The surface this binder covers is a mostly helical patch of an NAD(P)-dependent oxidoreductase from Gammaproteobacteria, where prolines and other nonpolar residues lie among polar and charged ones, with loops alongside. The binder is a 68-residue minibinder with two helices joined by a loop. All structures here are computed, and the effects on binding are estimates drawn from them, untested by experiment.

Target sequence: DKGSVKFVVYRGPVYNVLSQRVTRMGDTGTGQATKICNQLIVAANSALIAEAVALADRAGVDTTLLAPALAGGFADSKPFQILAPRMATHTFEPVQWKVQTLSKDLNNAVTLANNVNLDIPVAQKALLQLQTHQKNGFAEKDLATMIQVVEQ

Starting binder: SEEKLREFLKALQRATAFWDMYERAARPIAEADGDDDDEDARMDRSIREFWKPMYEKSLRRMREILAQ

Here is the predicted structure of the unmutated complex.
């Protein structure tokens, strides 16, 4: 029975593996959207991380200990581990990520959201901060320089 | 002296924390392909390069306190 075969394929562990494999391999458009979502999270997190480091500094925290203290926890991430230490010590060389690269990537995410009628206000706010920083002469500077926007 | 001990323990805490950050980045990751141009490998190298001098500075501070 053709209906029975479809049901079995959809519900088994083997079906789940095959379905995931086909999805990963089969749609260039969704692969590109996945990359855009990755860059959305990284770029927006850079703005939030800058705020967290600046807040900690103003609160009297030794910000060089912030990444060690949060390592492995819920707030930790690869972007946090790269950016927070660099922000804590104002270490902007060598450049790891350019401001303009993340600004472009986040603009792509906002454009995609507009095309699918989705409101992403957190990303929108982060994009505005990146674009302002870029226009202030930091386009080719390290992404960690975003903390200077918050410290003003 | 009590002040000397306090400063030594502070430097020890910092050195320990900074070395742990270096060690976390130095551990091999199964998904890493070992290529120097790999983005994950580049990020791990950047993290190691940041924390190593921080650790070395804290270690030097500990030695300075012991020499006083």
């Amino acid at each position: 029975d053709k209906g029975s075969v479809k049901f079995v394929v959809y519900r088994g562990p083997v079906y789940n593996v095959l379905s995931q494999r086909v999805t990963r391999m089969g749609d260039t458009g969704t692969g590109q959207a996945t990359k855009i979502c990755n860059q959305l999270i990284v770029a927006a997190n850079s703005a939030l991380i800058a705020e967290a480091v600046a807040l900690a500094d103003r609160a009297g925290v030794d910000t060089t200990l912030l990444a060690p203290a949060l390592a492995g926890g819920f707030a930790d991430s690869k972007p946090f581990q790269i950016l927070a230490p660099r922000m804590a010590t104002h270490t902007f060389e060598p450049v790891q990520w350019k401001v303009q690269t993340l600004s472009k990537d986040l603009n792509n995410a906002v454009t995609l959201a507009n095309n699918v009628n989705l409101d992403i206000p957190v990303a929108q706010k982060a994009l505005l901060q990146l674009q302002t920083h870029q226009k202030n002469g930091f386009a080719e500077k390290d992404l960690a320089t975003m903390i200077q926007v918050v410290e003003q | 002296s009590e002040e000397k001990l306090r400063e030594f323990l502070k430097a020890l805490q910092r050195a320990t924390a900074f070395w742990d950050m270096y060690e976390r980045a130095a551990r091999p990751i199964a998904e890493a392909d070992g290529d120097d141009d790999d983005e994950d490998a580049r990020m791990d190298r950047s993290i190691r390069e940041f924390w190593k001098p921080m650790y070395e500075k804290s270690l030097r501070r500990m030695r300075e306190i012991l020499a006083q």

Every replacement is in the binder, and each trial is compared with the best design so far. At first that is the starting design, which cannot be placed reliably on the target.

Q: What does F18S/R24L/R42N do to binding?

A: It is predicted to weaken binding. Helix 1 gives up an aromatic ring, and each helix loses a positive charge. Neither design has a dependable placement, so contacts cannot explain the decline. The starting design stays.

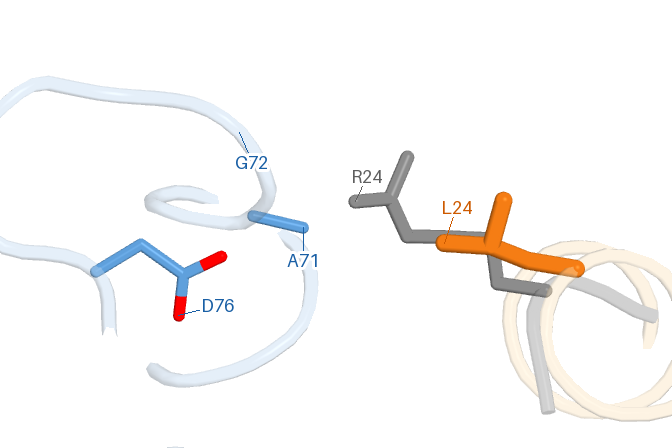
R24L near target A71, G72 and D76, with the old side chain gray, the new one orange and target residues blue. These views use one predicted model apiece and draw its polar contacts as dashes; the discussion ignores those that don't recur across predictions.

Q: Would the binder bind better or worse after R14G/F18L/M43F?

A: Worse, by prediction, and the set is dropped. Glycine may destabilize helix 1, which also trades a ring for leucine, while helix 2 swaps a flexible methionine for a rigid ring. With both placements uncertain, the cause remains open.

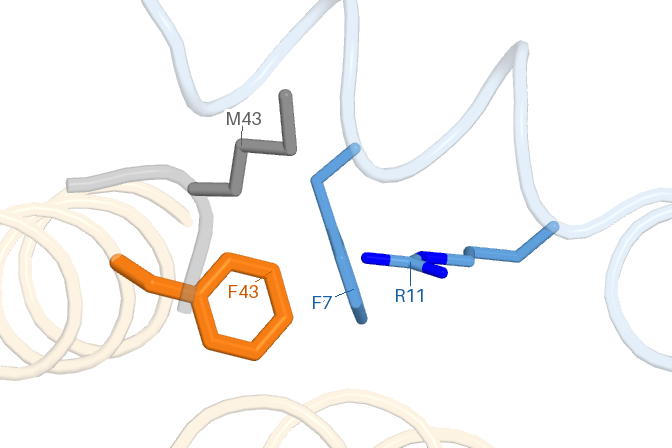
M43F with target F7 and R11, the old binder laid onto the new pose.

Q: If the best design so far acquires S46I, which direction would binding move?

A: Upward, the prediction says, and S46I is carried forward. The binder now takes a well-defined position, with I46 on helix 2 resting against target I82, Q96 and W97. This lone replacement earns the credit, probably because a branched hydrocarbon covers the target's isoleucine and tryptophan better than a small, polar serine can.

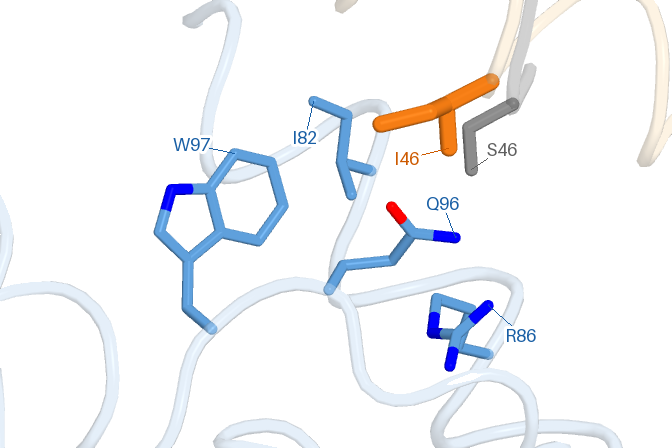
S46I among target I82, R86, Q96 and W97.

Q: Would D35E/R42N help or hurt the interaction with the target?

A: It is expected to hurt, so neither replacement is kept. Binder R42 on helix 2 hydrogen-bonds to target Q96, including its backbone, while D35 in the binder's loop has no lasting contact. The variant's placement is uncertain. Asparagine may be too short to reach Q96, though the two replacements are not separated.

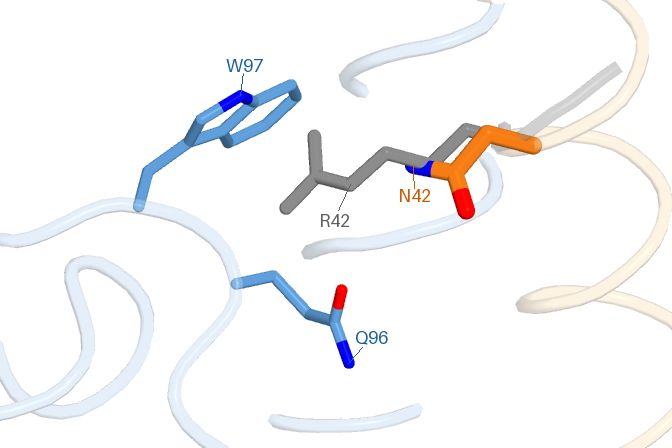
R42N beside target Q96 and W97.

Q: What does R14F/A17Y/D33E do to binding?

A: It greatly weakens predicted binding and is discarded. On helix 1, R14 forms a salt bridge with target D62 and a hydrogen bond with target T64, and A17 sits against target P68. The binder's loop residue D33 has no regular partner. Afterward the binder has no clear position. Phenylalanine cannot make arginine's polar bonds, and tyrosine may be too bulky for alanine's space.

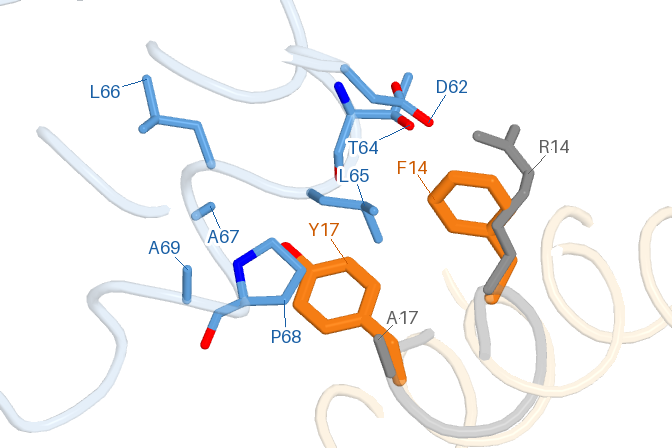
A17Y and R14F laid onto the earlier pose, near target D62, T64, L65 and P68.

Q: Would the binder bind better or worse after F18I/R24W/D44V?

A: Much worse, as modelled, so the S46I design stays. On helix 1, F18 lies against target T64 and L65, and R24 against target A71. On helix 2, D44 pairs its charge with target K78. The variant cannot be placed with confidence. Valine cannot form that salt bridge, and the reshaped helix 1 side chains may also fit poorly.

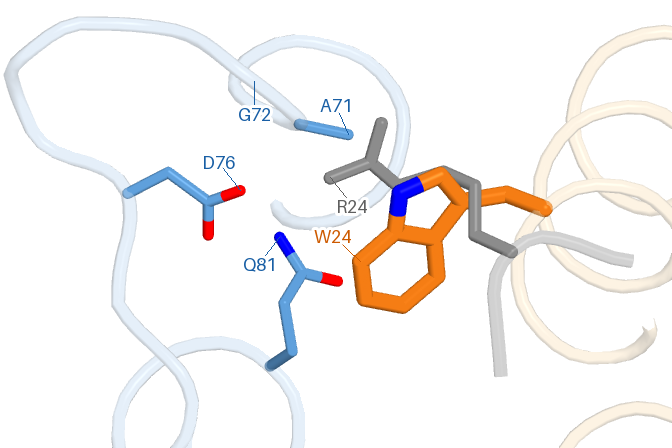
R24W near target A71, G72, D76 and Q81.

Q: Suppose the best design so far acquires W51Y/P53T/Y55H. Which way would binding move?

A: Sharply upward in the prediction, and all three helix 2 replacements are kept. Y51 retains tryptophan's contacts with target P68 and P85 and adds a hydrogen bond to target Q81. Positions 53 and 55 have no persistent contact before or after, though removing a proline may make the helix more regular.

Elsewhere, binder Q13, I47 and F50 gain contacts with target L65, K78 and T91, respectively, while binder A17, R24 and M54 lose theirs with target P68, A71 and T64. Both the new bond and this resettling may contribute, so no single replacement gets the credit.

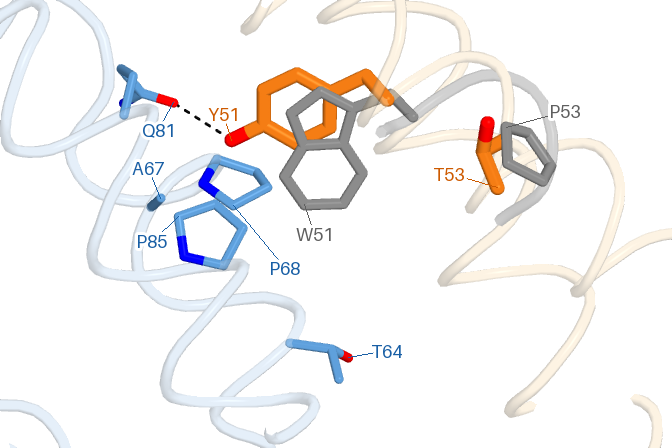
W51Y and P53T with target T64, A67, P68, Q81 and P85.

Q: Would M21Q/E31A/F50G help or hurt the interaction?

A: Hurt, by the computed estimate, and the set is rejected. F50 on helix 2 covers target P85, R86 and T91, and glycine loses all of this. On helix 1, Q21 keeps methionine's contact with target P68 but not with A71, and position 31 stays out of contact. Binder A17 regains target P68, evidently too little to compensate. The missing ring is a plausible cause, though it is not isolated.

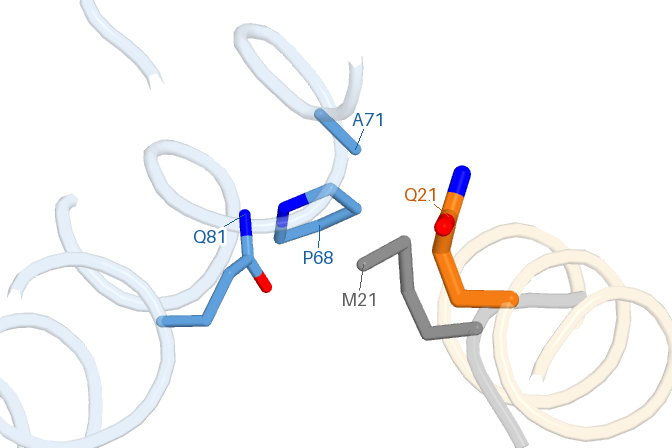
M21Q beside target P68, A71 and Q81.

Q: What does F8Y/M54L do to binding?

A: It strengthens modelled binding, and both replacements are carried forward. Position 8 on helix 1 makes no regular target contact with either ring. On helix 2, M54 rests on target P85, whereas L54 only grazes target P85 and T89. These contacts do not explain the gain.

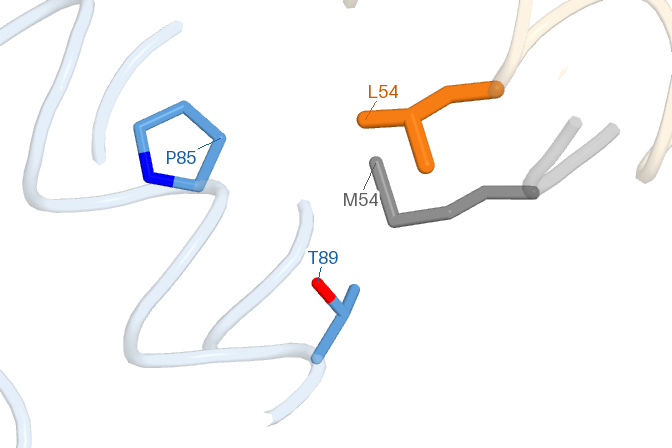
M54L near target P85 and T89.

Q: Would the binder bind better or worse after A32G?

A: Neither; binding is expected to be similar, and A32 stays. This loop position engages the target with neither residue, which may be why losing a methyl group matters little.

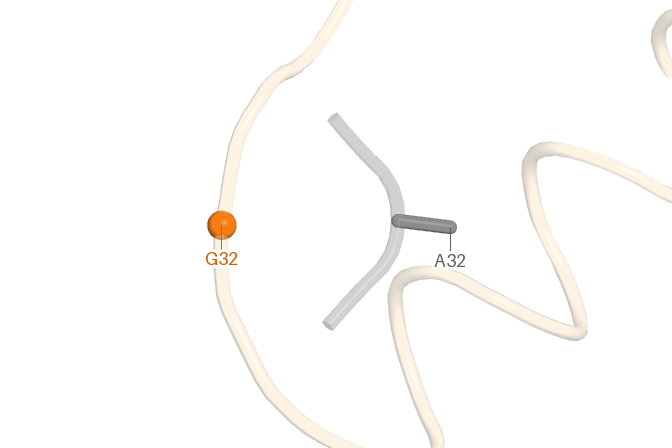
A32G, the old binder laid onto the new pose, with no target residue close enough to draw.

Q: If the best design so far acquires D40S/Y51F/L54I, where would binding go?

A: Steeply downward, by prediction, and none of these helix 2 replacements is kept. Beforehand, binder D40 just reaches target K78, L54 skims target P85 and T89, and Y51 lies against target P68 and P85 while hydrogen-bonding to target Q81. The variant has no reliable placement. Phenylalanine lacks the hydroxyl for that bond, making Y51F a likely contributor. Losing a negative charge near the target's lysine, or adding a beta-branched residue to the helix, could also matter.

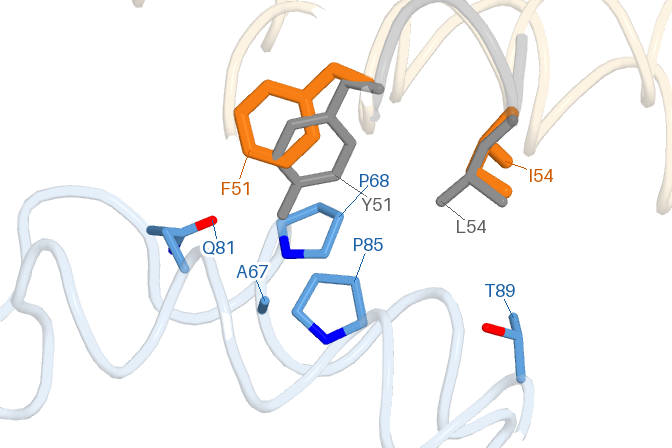
Y51F and L54I laid onto the earlier pose, near target P68, Q81, P85 and T89.

Q: Would Q13R help or hurt the interaction with the target?

A: Neither, really; the prediction stays about flat, and Q13 is retained. On helix 1, glutamine lies against target L65, which arginine merely brushes. Leucine offers no partner for the added charge, and the looser contact seems to cost little.

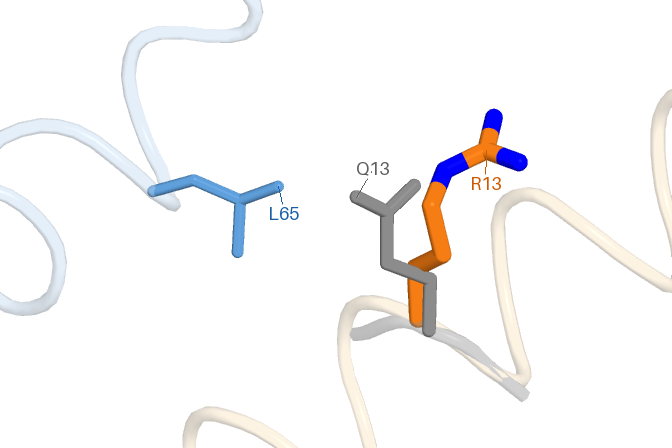
Q13R beside target L65.

Q: What does D33S/D36P do to binding?

A: Nothing notable; computed binding holds steady, and the best design so far is unchanged. The binder's loop loses two negative charges and gains a rigid proline. Neither position holds a target contact before or after, which fits the lack of effect.

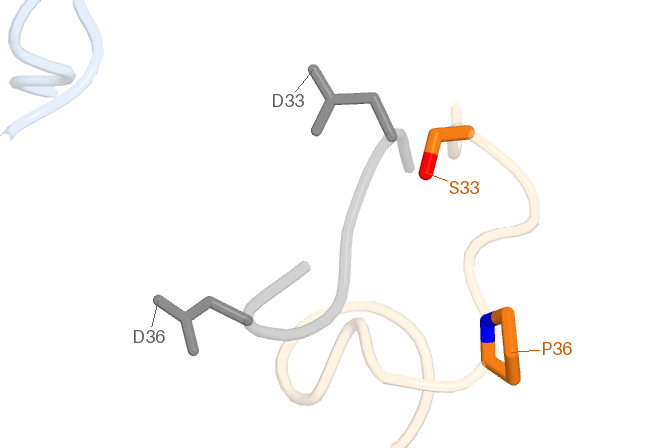
D36P and D33S, the old binder laid onto the new pose, with no target residue near enough to appear.

Q: Would the binder bind better or worse after P28A/D33S/D36P?

A: Better, as modelled, and all three are carried forward. None of these positions has a lasting target contact in either design. Along helix 1, however, binder A17 now meets target P68, M21 reaches target Q81, and R24 forms a salt bridge with target D76.

The loop pair alone changes little, so P28A makes the difference, at least in their company. Proline cannot donate a backbone hydrogen bond, whereas alanine suits a helix well. A more regular helix 1 may present its side chains better to the target.

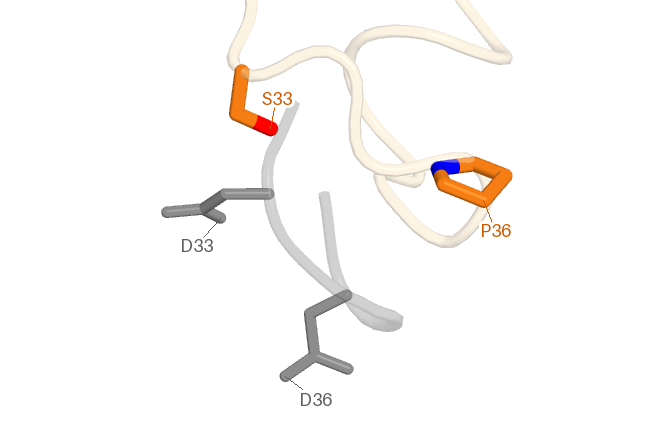
D33S and D36P, the old binder laid onto the new pose, with no target residue within drawing distance.

Q: Suppose the best design so far acquires I46V/F50S/Y51T. Which direction would binding move?

A: Far downward in the prediction, so this helix 2 set is dropped. V46 still meets target I82 and Q96, as isoleucine does. S50, however, loses target P85, R86 and T91, and T51 loses target P68 and P85 along with the bond to Q81. Binder R24 also loses its salt bridge to target D76, while binder D40 gains a backbone hydrogen bond with target K78. Most of the damage probably comes from small polar side chains failing to cover the surface that two rings did.

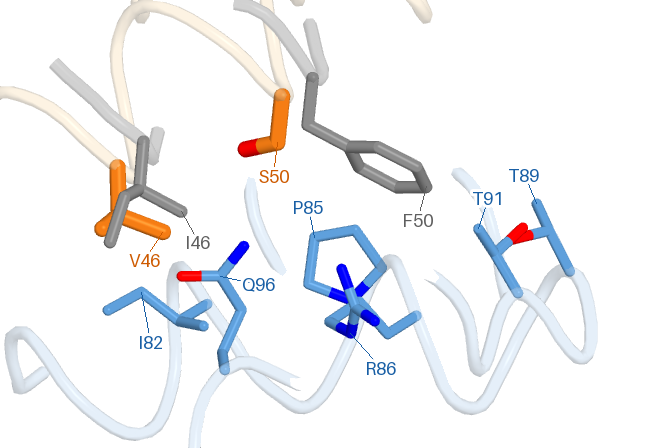
I46V and F50S with target I82, P85, R86, T91 and Q96.

Q: Would R14L/M43R/I47N help or hurt the interaction?

A: It is expected to hurt badly and is rejected. Binder R14 bonds to target D62 and T64 and leans on target L65. On helix 2, M43 covers target K78, P79 and I82, and I47 covers target K78, Q81 and I82. The variant's position is unclear, and each replacement could contribute. Leucine cannot keep arginine's polar bonds, R43 would bring a positive charge beside a lysine, and N47 would put a polar amide against a largely hydrocarbon surface.

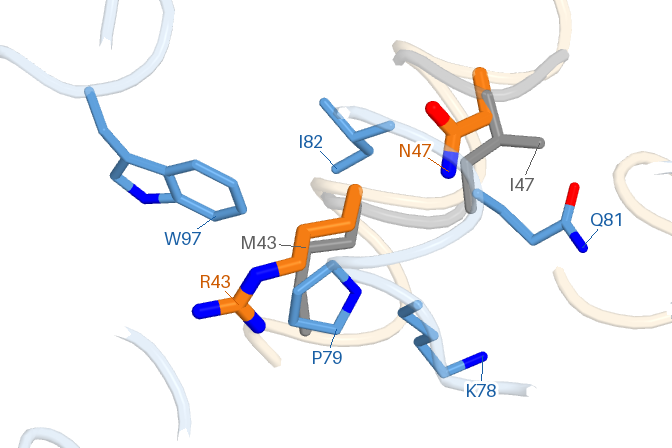
M43R and I47N laid onto the earlier pose, near target K78, P79, Q81 and I82.

Q: What does F18Y/L54T do to binding?

A: It greatly weakens computed binding, and neither replacement is kept. On helix 1, F18 rests against target T64 and P68, whereas Y18 only hydrogen-bonds to T64. On helix 2, T54 gives up leucine's light touch on target P85 and T89. Binder M21, I47 and Y51 also lose contacts with target Q81, K78 and P68, respectively. Accommodating the tyrosine hydroxyl may shift the binder, so that a new hydrogen bond comes at the expense of broader packing, though threonine could share the blame.

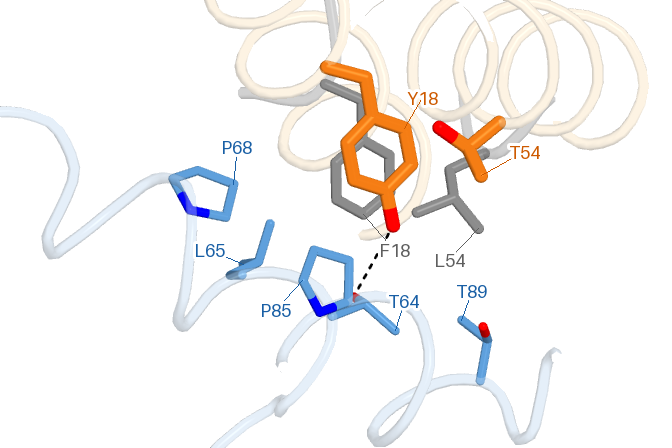
F18Y and L54T with target T64, L65, P68, P85 and T89.

The best design overall carries F8Y/P28A/D33S/D36P/S46I/W51Y/P53T/M54L/Y55H. It is predicted to bind far better than the starting design, and its interface is modelled with confidence.

Final binder: SEEKLREYLKALQRATAFWDMYERAARAIAEASGDPDDEDARMDRIIREFYKTLHEKSLRRMREILAQ

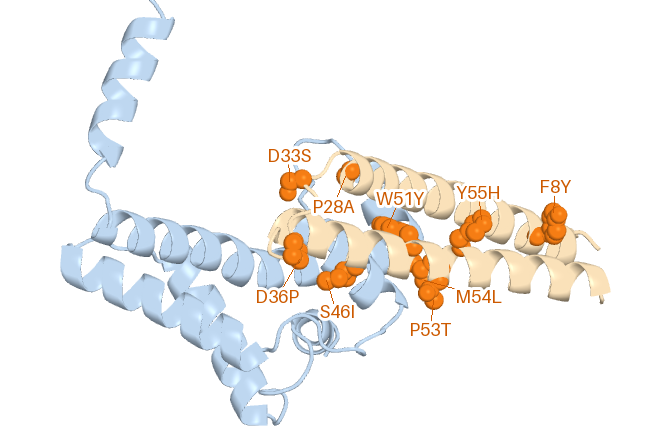
The whole final complex, with the target pale blue, the binder pale orange and side chains that differ from the start as orange spheres.

The predictions favor a binder that covers this target's prolines and I82 with nonpolar and aromatic side chains. On helix 2, that means M43, I46 and I47 around target I82, a ring at 50 over target P85, R86 and T91, and a tyrosine at 51 that spans target P68 and P85 while bonding to Q81. On helix 1, a small A17, an aromatic F18 and a flexible M21 gather around target P68. Complementary charges border this core: binder R14 with target D62, binder R24 with target D76, and binder D44 with target K78. Away from the interface, the favored design has no proline at helical positions 28 or 53, while loop positions 32, 33 and 36 appear tolerant.

The predictions argue against shrinking the rings at 50 and 51, removing the hydroxyl at 51 or adding one at 18, putting polar or charged residues at 43 and 47, crowding position 17, and breaking the salt bridges. These cautions come from trials with several replacements at once, so each one's share of the loss remains an inference.